The target was an archaeal ferrous iron transporter FeoA-like domain-containing protein.

Target sequence: MEDNLIPLSSLKKKTTGKITSIDGGHQIKKRLQAMGIYDGTYVSVKTKQPFHGPLTIEVRGTQMTIGRGMANKIRVEVIE

Starting antibody Fv: VH: QVQLVQSGAEVKKPGSSVKVSCKASGGSLSPYDTHWVRQAPGQGLEWMGEIYLQDGIADYNQRFKGRVTITADESTSTAYMELSSLRSEDTAVYYCARVFVDEEPLGQFIWGQGTLVTVSS VL: DIVMTQTPLSLSVTPGQPASISCRSSQSKRRHTDDEEIHWYLQKPGQSPQLLIYEASNRLSGVPDRFSGSGSGTDFTLKISRVEAEDVGVYYCMQNLHGNHTFGQGTKLEIK

Here is the predicted structure of the unmutated complex.
């Protein structure tokens, strides 16, 4: 199994990933693109709320909060 | 002082559907995840799924794939769980729980009172 | 799916004596994910569950210091150094790796 390819929801805190795919319809992709999130985007997880709560992520120096459902639709390749 | 109030108990026939609501009221409300967990009589806890109200995107336990739908109405701070194709083993207390992202010392789980759903012929 | 196995399923303890509950995950942590998503809940009779320990070893504010959590990898333990009457109920471990939350079967704690 390729350990480097995981959902954004599962990415360790303070780790950077490169978005490889977004599993969702047009509406989901359009919402994410408006946030600057699309294939090839680098994203890092800054914090995770406990109990599988929302993530604070950073994209190009801008921090934002996303839920686990949305994060689970975003696949990343881990950058070590 | 935020409270989660769930809809009332229901009795359902096999093959039907049930929709349980979970409304947050009181205090200051913030964007939160809402989780659904069920407990059959005398049994353990089973996580069904979650939704982050602000983005409206649900995440499901794969064991329920195709039977559970979790939705949200952010304007009323209400989450819903609908379970279809009910069977007798779906008889359970259904709980919602909400994580509050802005609460000190950390996010907290606040649980609803539970909703008994009984599936019988 | 990850299965969380608790042992024992039932525990009867004299007040003031210690108790220990184990939780074993069917899968180990994947290399790039957080291990710290193991939690312990207590469900007292007739109540909704309540969080005791989050991320394996952190006590939630207001939880007595007689409760402690430990473990890593696939093996986790909840300990109660001196059991009191208000500790009765069912204890659940839970993990939330890969977008799923999985509870153990529960451990019922009773007073002798």
């Amino acid at each position: 199994m390729e350990d480097n390819l995981i959902p954004l929801s599962s990415l360790k805190k303070k780790t950077t990933g490169k978005i490889t795919s977004i599993d969702g319809g047009h509406q989901i992709k359009k919402r994410l693109q408006a946030m600057g999130i699309y294939d090839g985007t680098y994203v890092s997880v800054k914090t995770k709320q406990p109990f599988h709560g929302p993530l604070t992520i950073e994209v190009r120096g801008t921090q934002m909060t996303i839920g686990r459902g949305m994060a689970n639709k975003i696949r990343v390749e881990v950058i070590e | 002082q935020v409270q989660l109030v769930q809809s009332g108990a229901e009795v359902k026939k096999p093959g039907s559907s049930v929709k349980v609501s979970c409304k947050a009221s009181g205090g200051s409300l913030s964007p939160y995840d809402t989780h659904w967990v069920r407990q059959a009589p005398g049994q353990g806890l089973e996580w069904m799924g979650e939704i982050y109200l602000q983005d409206g995107i649900a995440d499901y336990n794969q064991r329920f794939k195709g039977r559970v739908t979790i939705t949200a109405d952010e304007s009323t701070s209400t989450a819903y769980m609908e379970l279809s194709s009910l069977r007798s083993e779906d008889t359970a207390v259904y709980y919602c729980a909400r994580v509050f992202v802005d609460e000190e010392p950390l996010g907290q789980f606040i649980w609803g009172q539970g909703t008994l759903v009984t599936v019988s012929s | 799916d990850i299965v969380m196995t608790q042992t024992p399923l039932s525990l009867s303890v004299t007040p003031g004596q210690p108790a220990s509950i184990s939780c074993r995950s069917s899968q180990s942590k994947r290399r790039h994910t957080d291990d710290e998503e193991i939690h312990w809940y207590l469900q007292k009779p007739g109540q909704s569950p309540q969080l005791l320990i989050y991320e394996a070893s952190n006590r939630l504010s207001g939880v007595p210091d007689r409760f402690s959590g430990s473990g890593s990898g696939t093996d986790f333990t909840l300990k109660i150094s001196r059991v009191e009457a208000e500790d009765v109920g069912v204890y659940y471990c839970m993990q939330n790796l890969h977008g799923n939350h999985t509870f153990g079967q529960g451990t019922k704690l009773e007073i002798k």

All structures and rankings here came from prediction, and none reflects a measured affinity.

The first step changed H:Asp33 to Glu, H:Tyr52 to Leu, L:Thr33 to Leu and L:His39 to Ala (H: and L: mark the sequentially numbered heavy and light chains; target residues have no prefix). Both heavy-chain residues had touched Pro54, the tyrosine also Ile66 and Gly67, while the threonine met Ser10 and the histidine grazed Phe51. The variant ranked far worse. It could not be placed reliably, leaving the cause unclear.

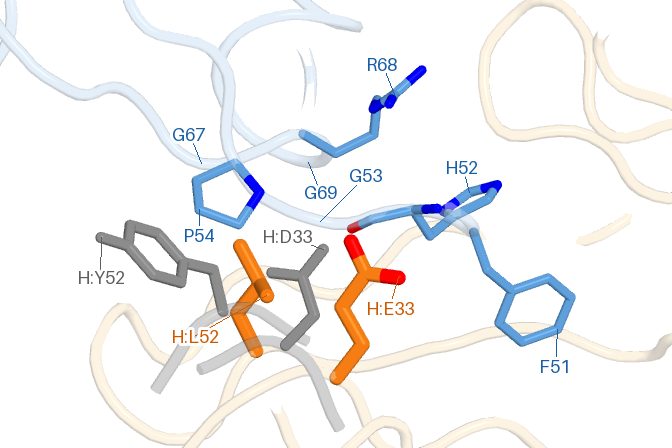
H:Asp33 to Glu and H:Tyr52 to Leu near Pro54 and Gly67, with old side chains gray, new ones orange and target residues blue. Here and below, any dashes link polar atoms that lie close in one sampled model; the description keeps to bonds found in a majority of the models.

Step two combined H:Glu50 to Leu, L:His32 to Gln, L:Asp34 to Tyr and L:Gly99 to Asn. The glutamate had hydrogen-bonded to His52, which the glycine brushed; the histidine bonded to Asn4, Lys12 and Glu80, and the aspartate paired with Lys48. The modelled interaction got weaker. In a shifted pose L:Asn99 bonded to Asn72, probably too little to replace the lost polar contacts.

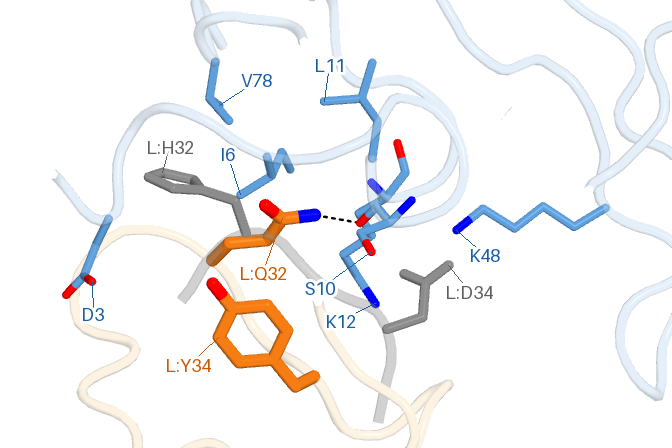
L:His32 to Gln and L:Asp34 to Tyr near Lys12 and Lys48.

Next came H:Pro31 to Phe alone, at a position without lasting target contact. It came out behind in the prediction. The ring only skimmed Pro54 and H:Ile57 lost Ile28, which may have outweighed a new salt bridge from L:Arg31 to Asp3.

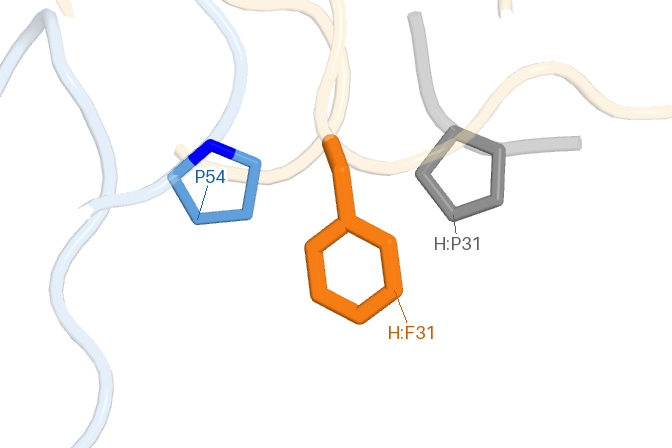
H:Pro31 to Phe beside Pro54, with the parent laid onto the new pose.

Step four made H:Asp33 to Ser, H:Phe109 to Tyr, L:Arg31 to Glu and L:Thr33 to Asp. The arginine had grazed Asp3 and Lys12; the others met Pro54, Phe51 and Ser10, respectively. This ranked worse, with no dependable structure to explain why.

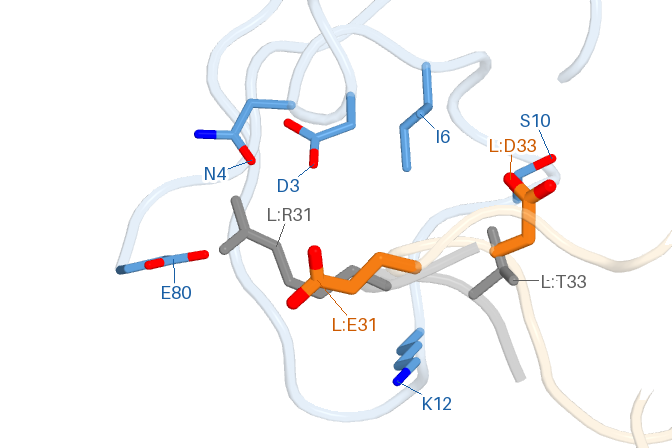
L:Thr33 to Asp and L:Arg31 to Glu near Asp3, Ser10 and Lys12.

In step five, H:Asp55 to Ala accompanied L:His32 to Phe, L:Thr33 to Ala and L:Asp34 to Gly. H:Asp55 had bonded to Arg31 and Gly67, while the light-chain stretch engaged Asn4, Ser10, Lys12 and Lys48. The variant fell far behind in the prediction. Its placement was uncertain, though stripping out so many polar groups was a plausible cause.

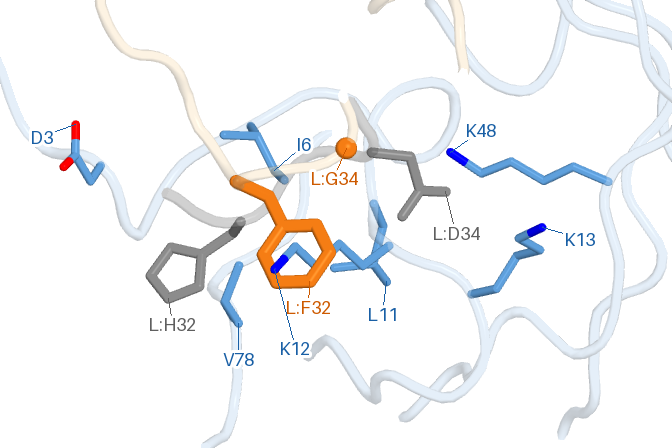
L:His32 to Phe and L:Asp34 to Gly near Lys12 and Lys48, overlaid on the parent's pose.

Step six took H:Asp55 to Ser, H:Asp59 to Arg, H:Gly107 to Ser and H:Phe109 to Met. The first aspartate had bonded to Arg31 and Gly67, the second to Asn72, and the other residues bordered Phe51. The modelled interaction got much weaker. No trustworthy pose emerged, but an arginine might have been unwelcome near the positive Arg68.

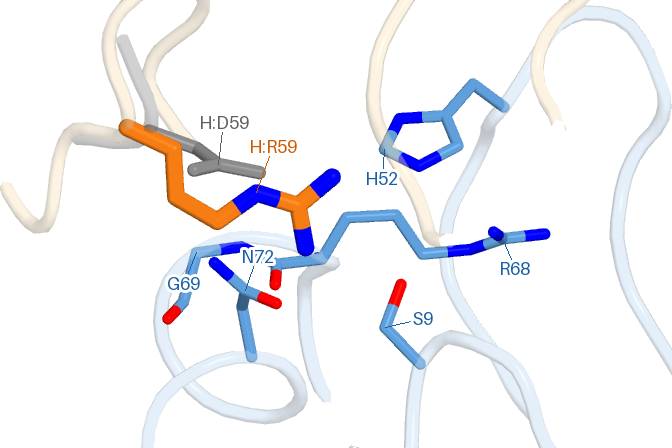
H:Asp59 to Arg near Arg68 and Asn72, overlaid on the parent's pose.

Step seven joined H:Pro31 to Phe with H:Asp33 to Pro, H:His35 to Met and L:His101 to Thr. H:Pro31 had been free of the target, H:Asp33 lay against Pro54, H:His35 grazed Phe51 and L:His101 bonded to His52. The combination ranked better and became the parent. The pose shifted, setting H:Phe31 against Pro54 and Thr65, H:Pro33 against His52, and H:Tyr52 against Arg68 and Gly69; H:Met35 and L:Thr101 made little or no contact. Since the phenylalanine alone had ranked worse, any benefit from it apparently depended on its companions.

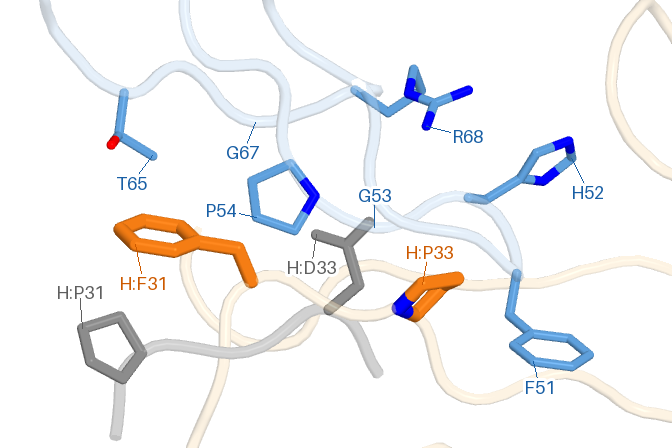
H:Asp33 to Pro and H:Pro31 to Phe near His52, Pro54 and Thr65.

Step eight introduced H:Tyr52 to Gln, L:Asp34 to Tyr, L:His39 to Leu and L:Asn96 to Ile. The original tyrosine and asparagine had bonded to His52, the aspartate to Lys13 and Lys48, and the histidine now rested on Phe51. The result ranked far worse. Contact with Phe51 survived, but H:Gln52 scarcely reached the target and L:Tyr34 met only Ser10, suggesting that lost packing and charge pairing were costly.

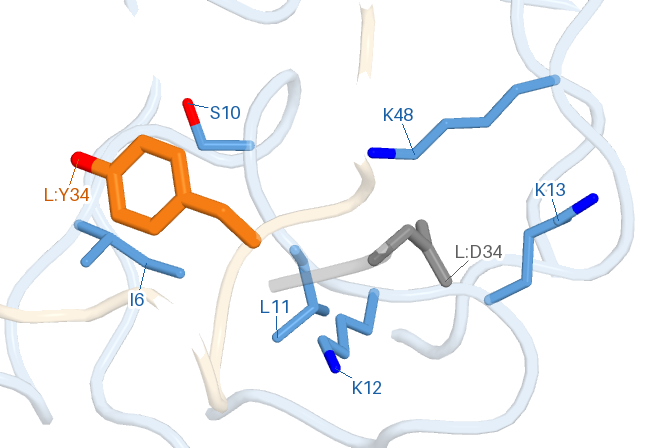
L:Asp34 to Tyr near Ser10, Lys13 and Lys48.

Step nine changed only H:Phe109 to Ile, against Phe51. The ranking was essentially unchanged, and the parent stayed. Isoleucine kept the contact, so an aromatic ring seemed unnecessary there.

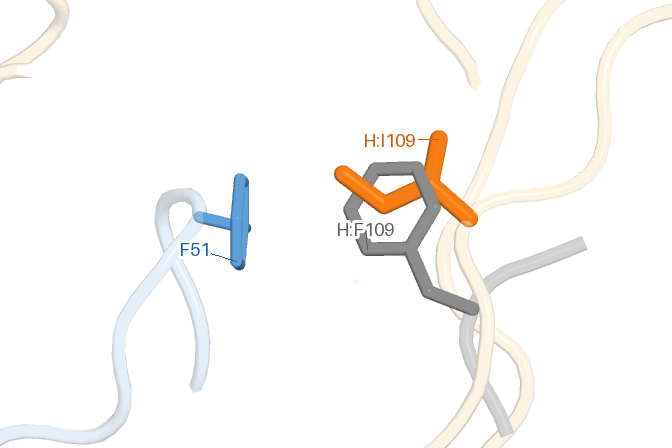
H:Phe109 to Ile beside Phe51.

L:Gly99 to Thr followed, where glycine had brushed His52. It came out ahead in the prediction and was carried forward. Threonine lightly touched Ser9, His52 and Asn72, while H:Tyr52 lost its bond to the His52 backbone. A small polar side chain may have filled a gap, though such faint contacts explained little.

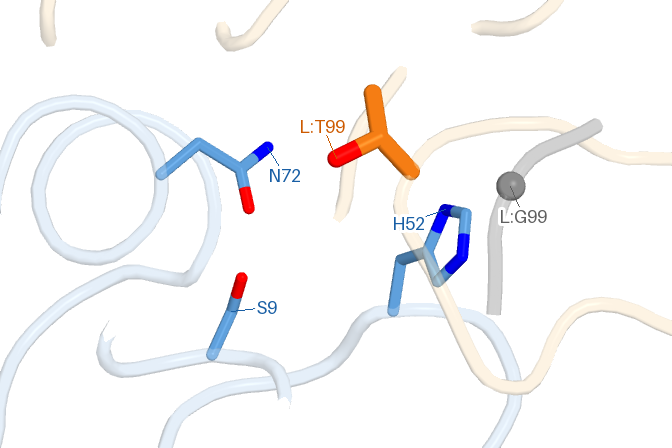
L:Gly99 to Thr among Ser9, His52 and Asn72.

Step eleven was L:His39 to Phe, another neighbour of Phe51. The modelled interaction became much weaker. The new ring still met Phe51, but H:Leu106 and L:Met94 no longer did, and H:Glu50 lost its packing against His52. The larger, nonpolar ring probably disturbed the surrounding fit.

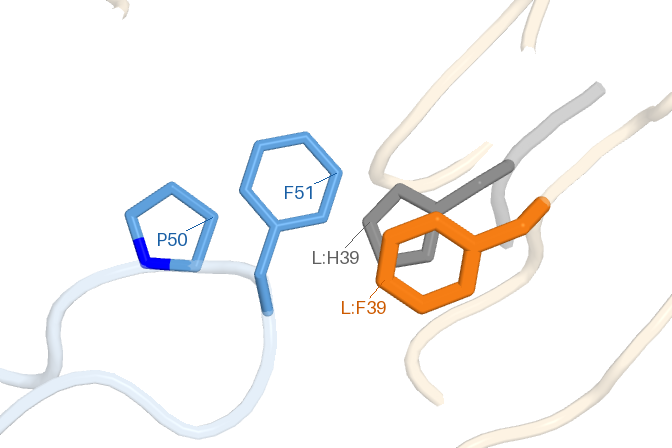
L:His39 to Phe beside Pro50 and Phe51.

Step twelve comprised H:Tyr32 to Met, L:Thr33 to Gln, L:His39 to Met and L:Glu55 to Val. The tyrosine had covered Gln49, Gly53 and Pro54; the others met Ser10, Phe51 and Pro50, respectively. This came out far behind in the prediction. H:Met32 gave up Pro54, L:Val55 hardly reached Pro50 and H:Phe31 left Thr65. Looser packing or the loss of L:His39 could have been responsible.

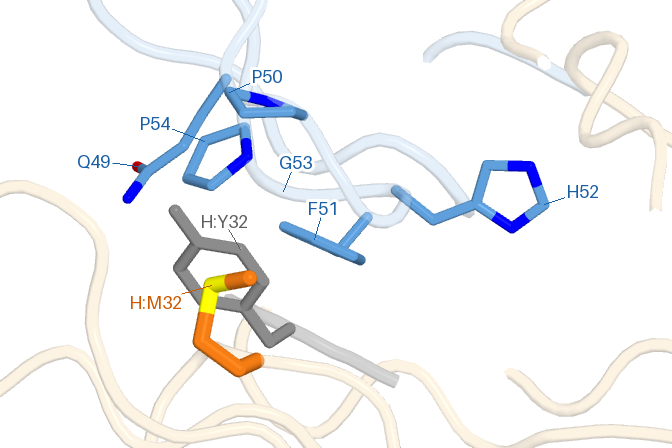
H:Tyr32 to Met near Gln49, Phe51 and Pro54.

Step thirteen made H:Tyr32 to Phe, H:Phe109 to Ala, L:His32 to Tyr and L:Asn58 to Asp. The heavy-chain pair had touched Gln49, Phe51, Gly53 and Pro54, the histidine bonded to Asn4, Lys12 and Glu80, and the asparagine had no stable partner. The variant ranked about level and was not kept. H:Phe32 preserved its packing and added Phe51, while L:Tyr32 reached Glu2 and Asp3, perhaps offsetting the contact lost at H:Ala109.

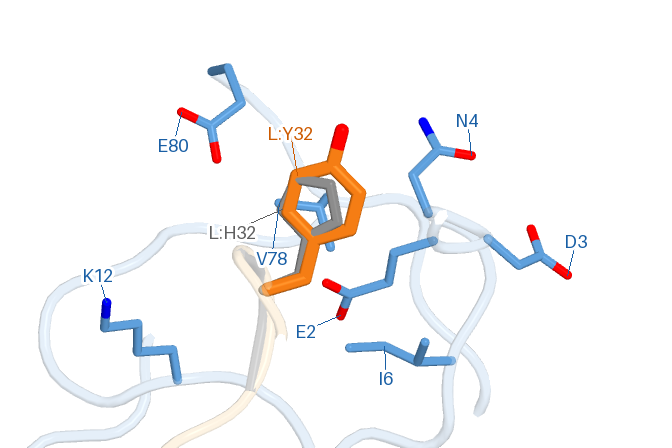
L:His32 to Tyr near Glu2, Asp3, Asn4 and Val78.

Step fourteen, H:Glu50 to Ser, altered a hydrogen-bond partner of His52. It ranked far worse. Serine was presumably too short to reach, and a new bond from H:Tyr52 to His52 did not make up for it. Contacts with Thr65, Phe51 and Lys13 also loosened.

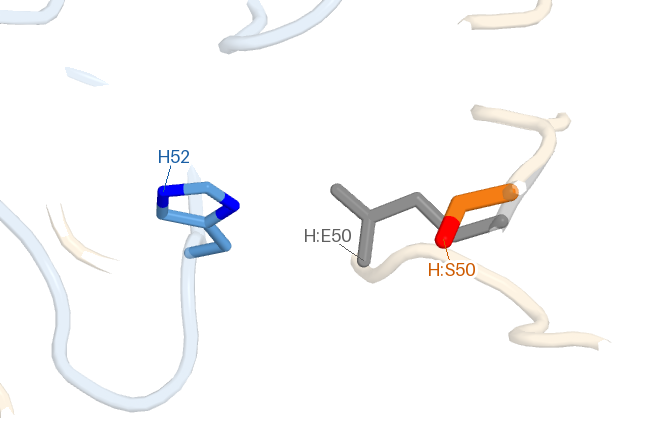
H:Glu50 to Ser beside His52.

Step fifteen combined H:Glu50 to Gln, H:Val99 to Tyr, H:Phe109 to Lys and L:His32 to Leu. The glutamate had held His52, the valine and phenylalanine Phe51, and the histidine Asn4, Lys12 and Glu80. The modelled interaction weakened greatly. H:Tyr99 still met Phe51, but H:Gln50 and H:Lys109 disengaged and L:Leu32 made no hydrogen bonds. His52 may have needed the glutamate's charge as well as its length, although this step did not isolate that.

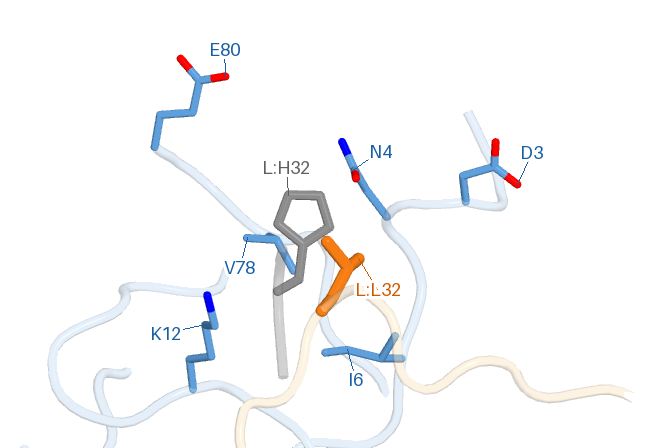
L:His32 to Leu near Asn4, Ile6 and Val78.

Step sixteen brought H:Val99 to Tyr, L:Arg31 to Asn, L:Asp34 to Gln and L:Asn96 to Trp. Their partners had included Phe51, Lys12 (faintly), Lys48 and His52, respectively. The prediction put it behind the parent. The pose moved, and tryptophan engaged both Phe51 and His52, but L:Gln34 met only Ile6. Losing the Lys48 salt bridge likely contributed.

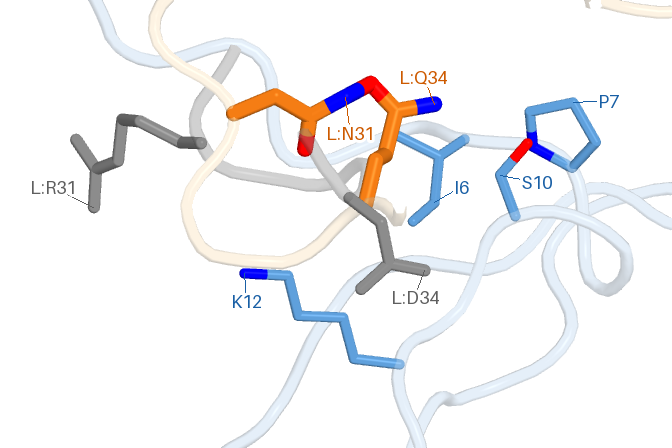
L:Asp34 to Gln and L:Arg31 to Asn near Ile6 and Lys12, with the parent laid onto the new pose.

Step seventeen made H:Tyr32 to Phe, H:Gln54 to His, H:Ile57 to Leu and L:His32 to Tyr. The tyrosine had covered Gln49, Gly53 and Pro54, and the isoleucine Gly69 and Met70; the histidine bonded to Asn4, Lys12 and Glu80, and the glutamine lacked a steady partner. The variant ranked better, and all four substitutions were kept. Contacts at the heavy-chain positions were unchanged, while L:Tyr32 lay across Asp3, Asn4 and Val78, retaining only the backbone bond to Lys12. The contrast with step thirteen could have reflected H:His54, H:Leu57, or keeping H:Phe109 and L:Asn58; the contacts did not settle it.

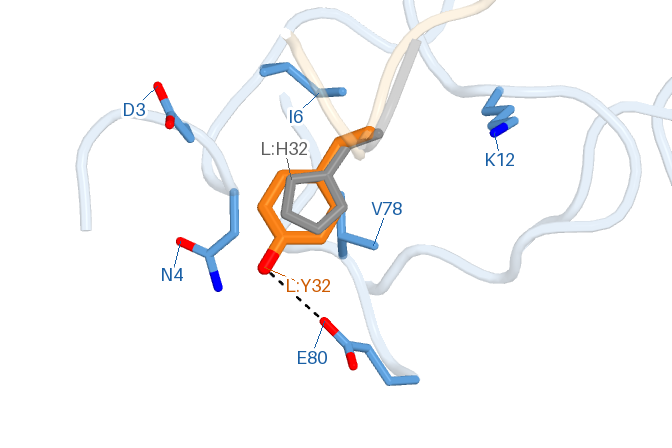
L:His32 to Tyr near Asp3, Asn4, Lys12 and Val78.

That design was the best overall, carrying the substitutions of steps seven, ten and seventeen. It ranked far better than the start, with a confidently predicted interface.

Final Fv: VH: QVQLVQSGAEVKKPGSSVKVSCKASGGSLSFFPTMWVRQAPGQGLEWMGEIYLHDGLADYNQRFKGRVTITADESTSTAYMELSSLRSEDTAVYYCARVFVDEEPLGQFIWGQGTLVTVSS VL: DIVMTQTPLSLSVTPGQPASISCRSSQSKRRYTDDEEIHWYLQKPGQSPQLLIYEASNRLSGVPDRFSGSGSGTDFTLKISRVEAEDVGVYYCMQNLHTNTTFGQGTKLEIK

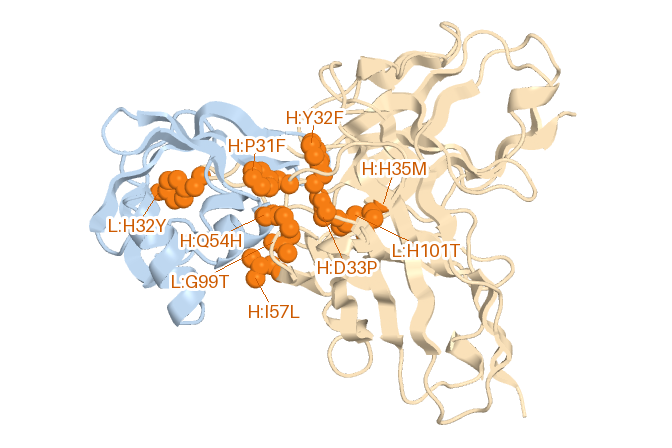
The final complex, with the target pale blue, the binder pale orange and side chains that differ from the start as orange spheres.

For this target, the predictions favored a binder that enclosed Phe51 and His52. Phe51 suited a largely hydrophobic lining of H:Val99, H:Leu106, H:Phe109 (or isoleucine), L:Leu51, L:Tyr54 and L:Met94, together with L:His39. His52 suited hydrogen-bond partners, especially the long, acidic H:Glu50. Around this core, the favored design had aromatic rings at H:31 and H:32 over Pro54, H:Tyr52 against Arg68 and Gly69, and the polar H:Asp59 and L:Thr99 bonded to Asn72. Histidine or tyrosine at L:32 lay against Val78, and L:Asp34 paired with Lys48.

The clearest substitutions to avoid were H:Glu50 to Ser and L:His39 to Phe, each very costly alone in the prediction. Every other variant that replaced either residue, or L:Asp34, also ranked worse, although always with other substitutions alongside.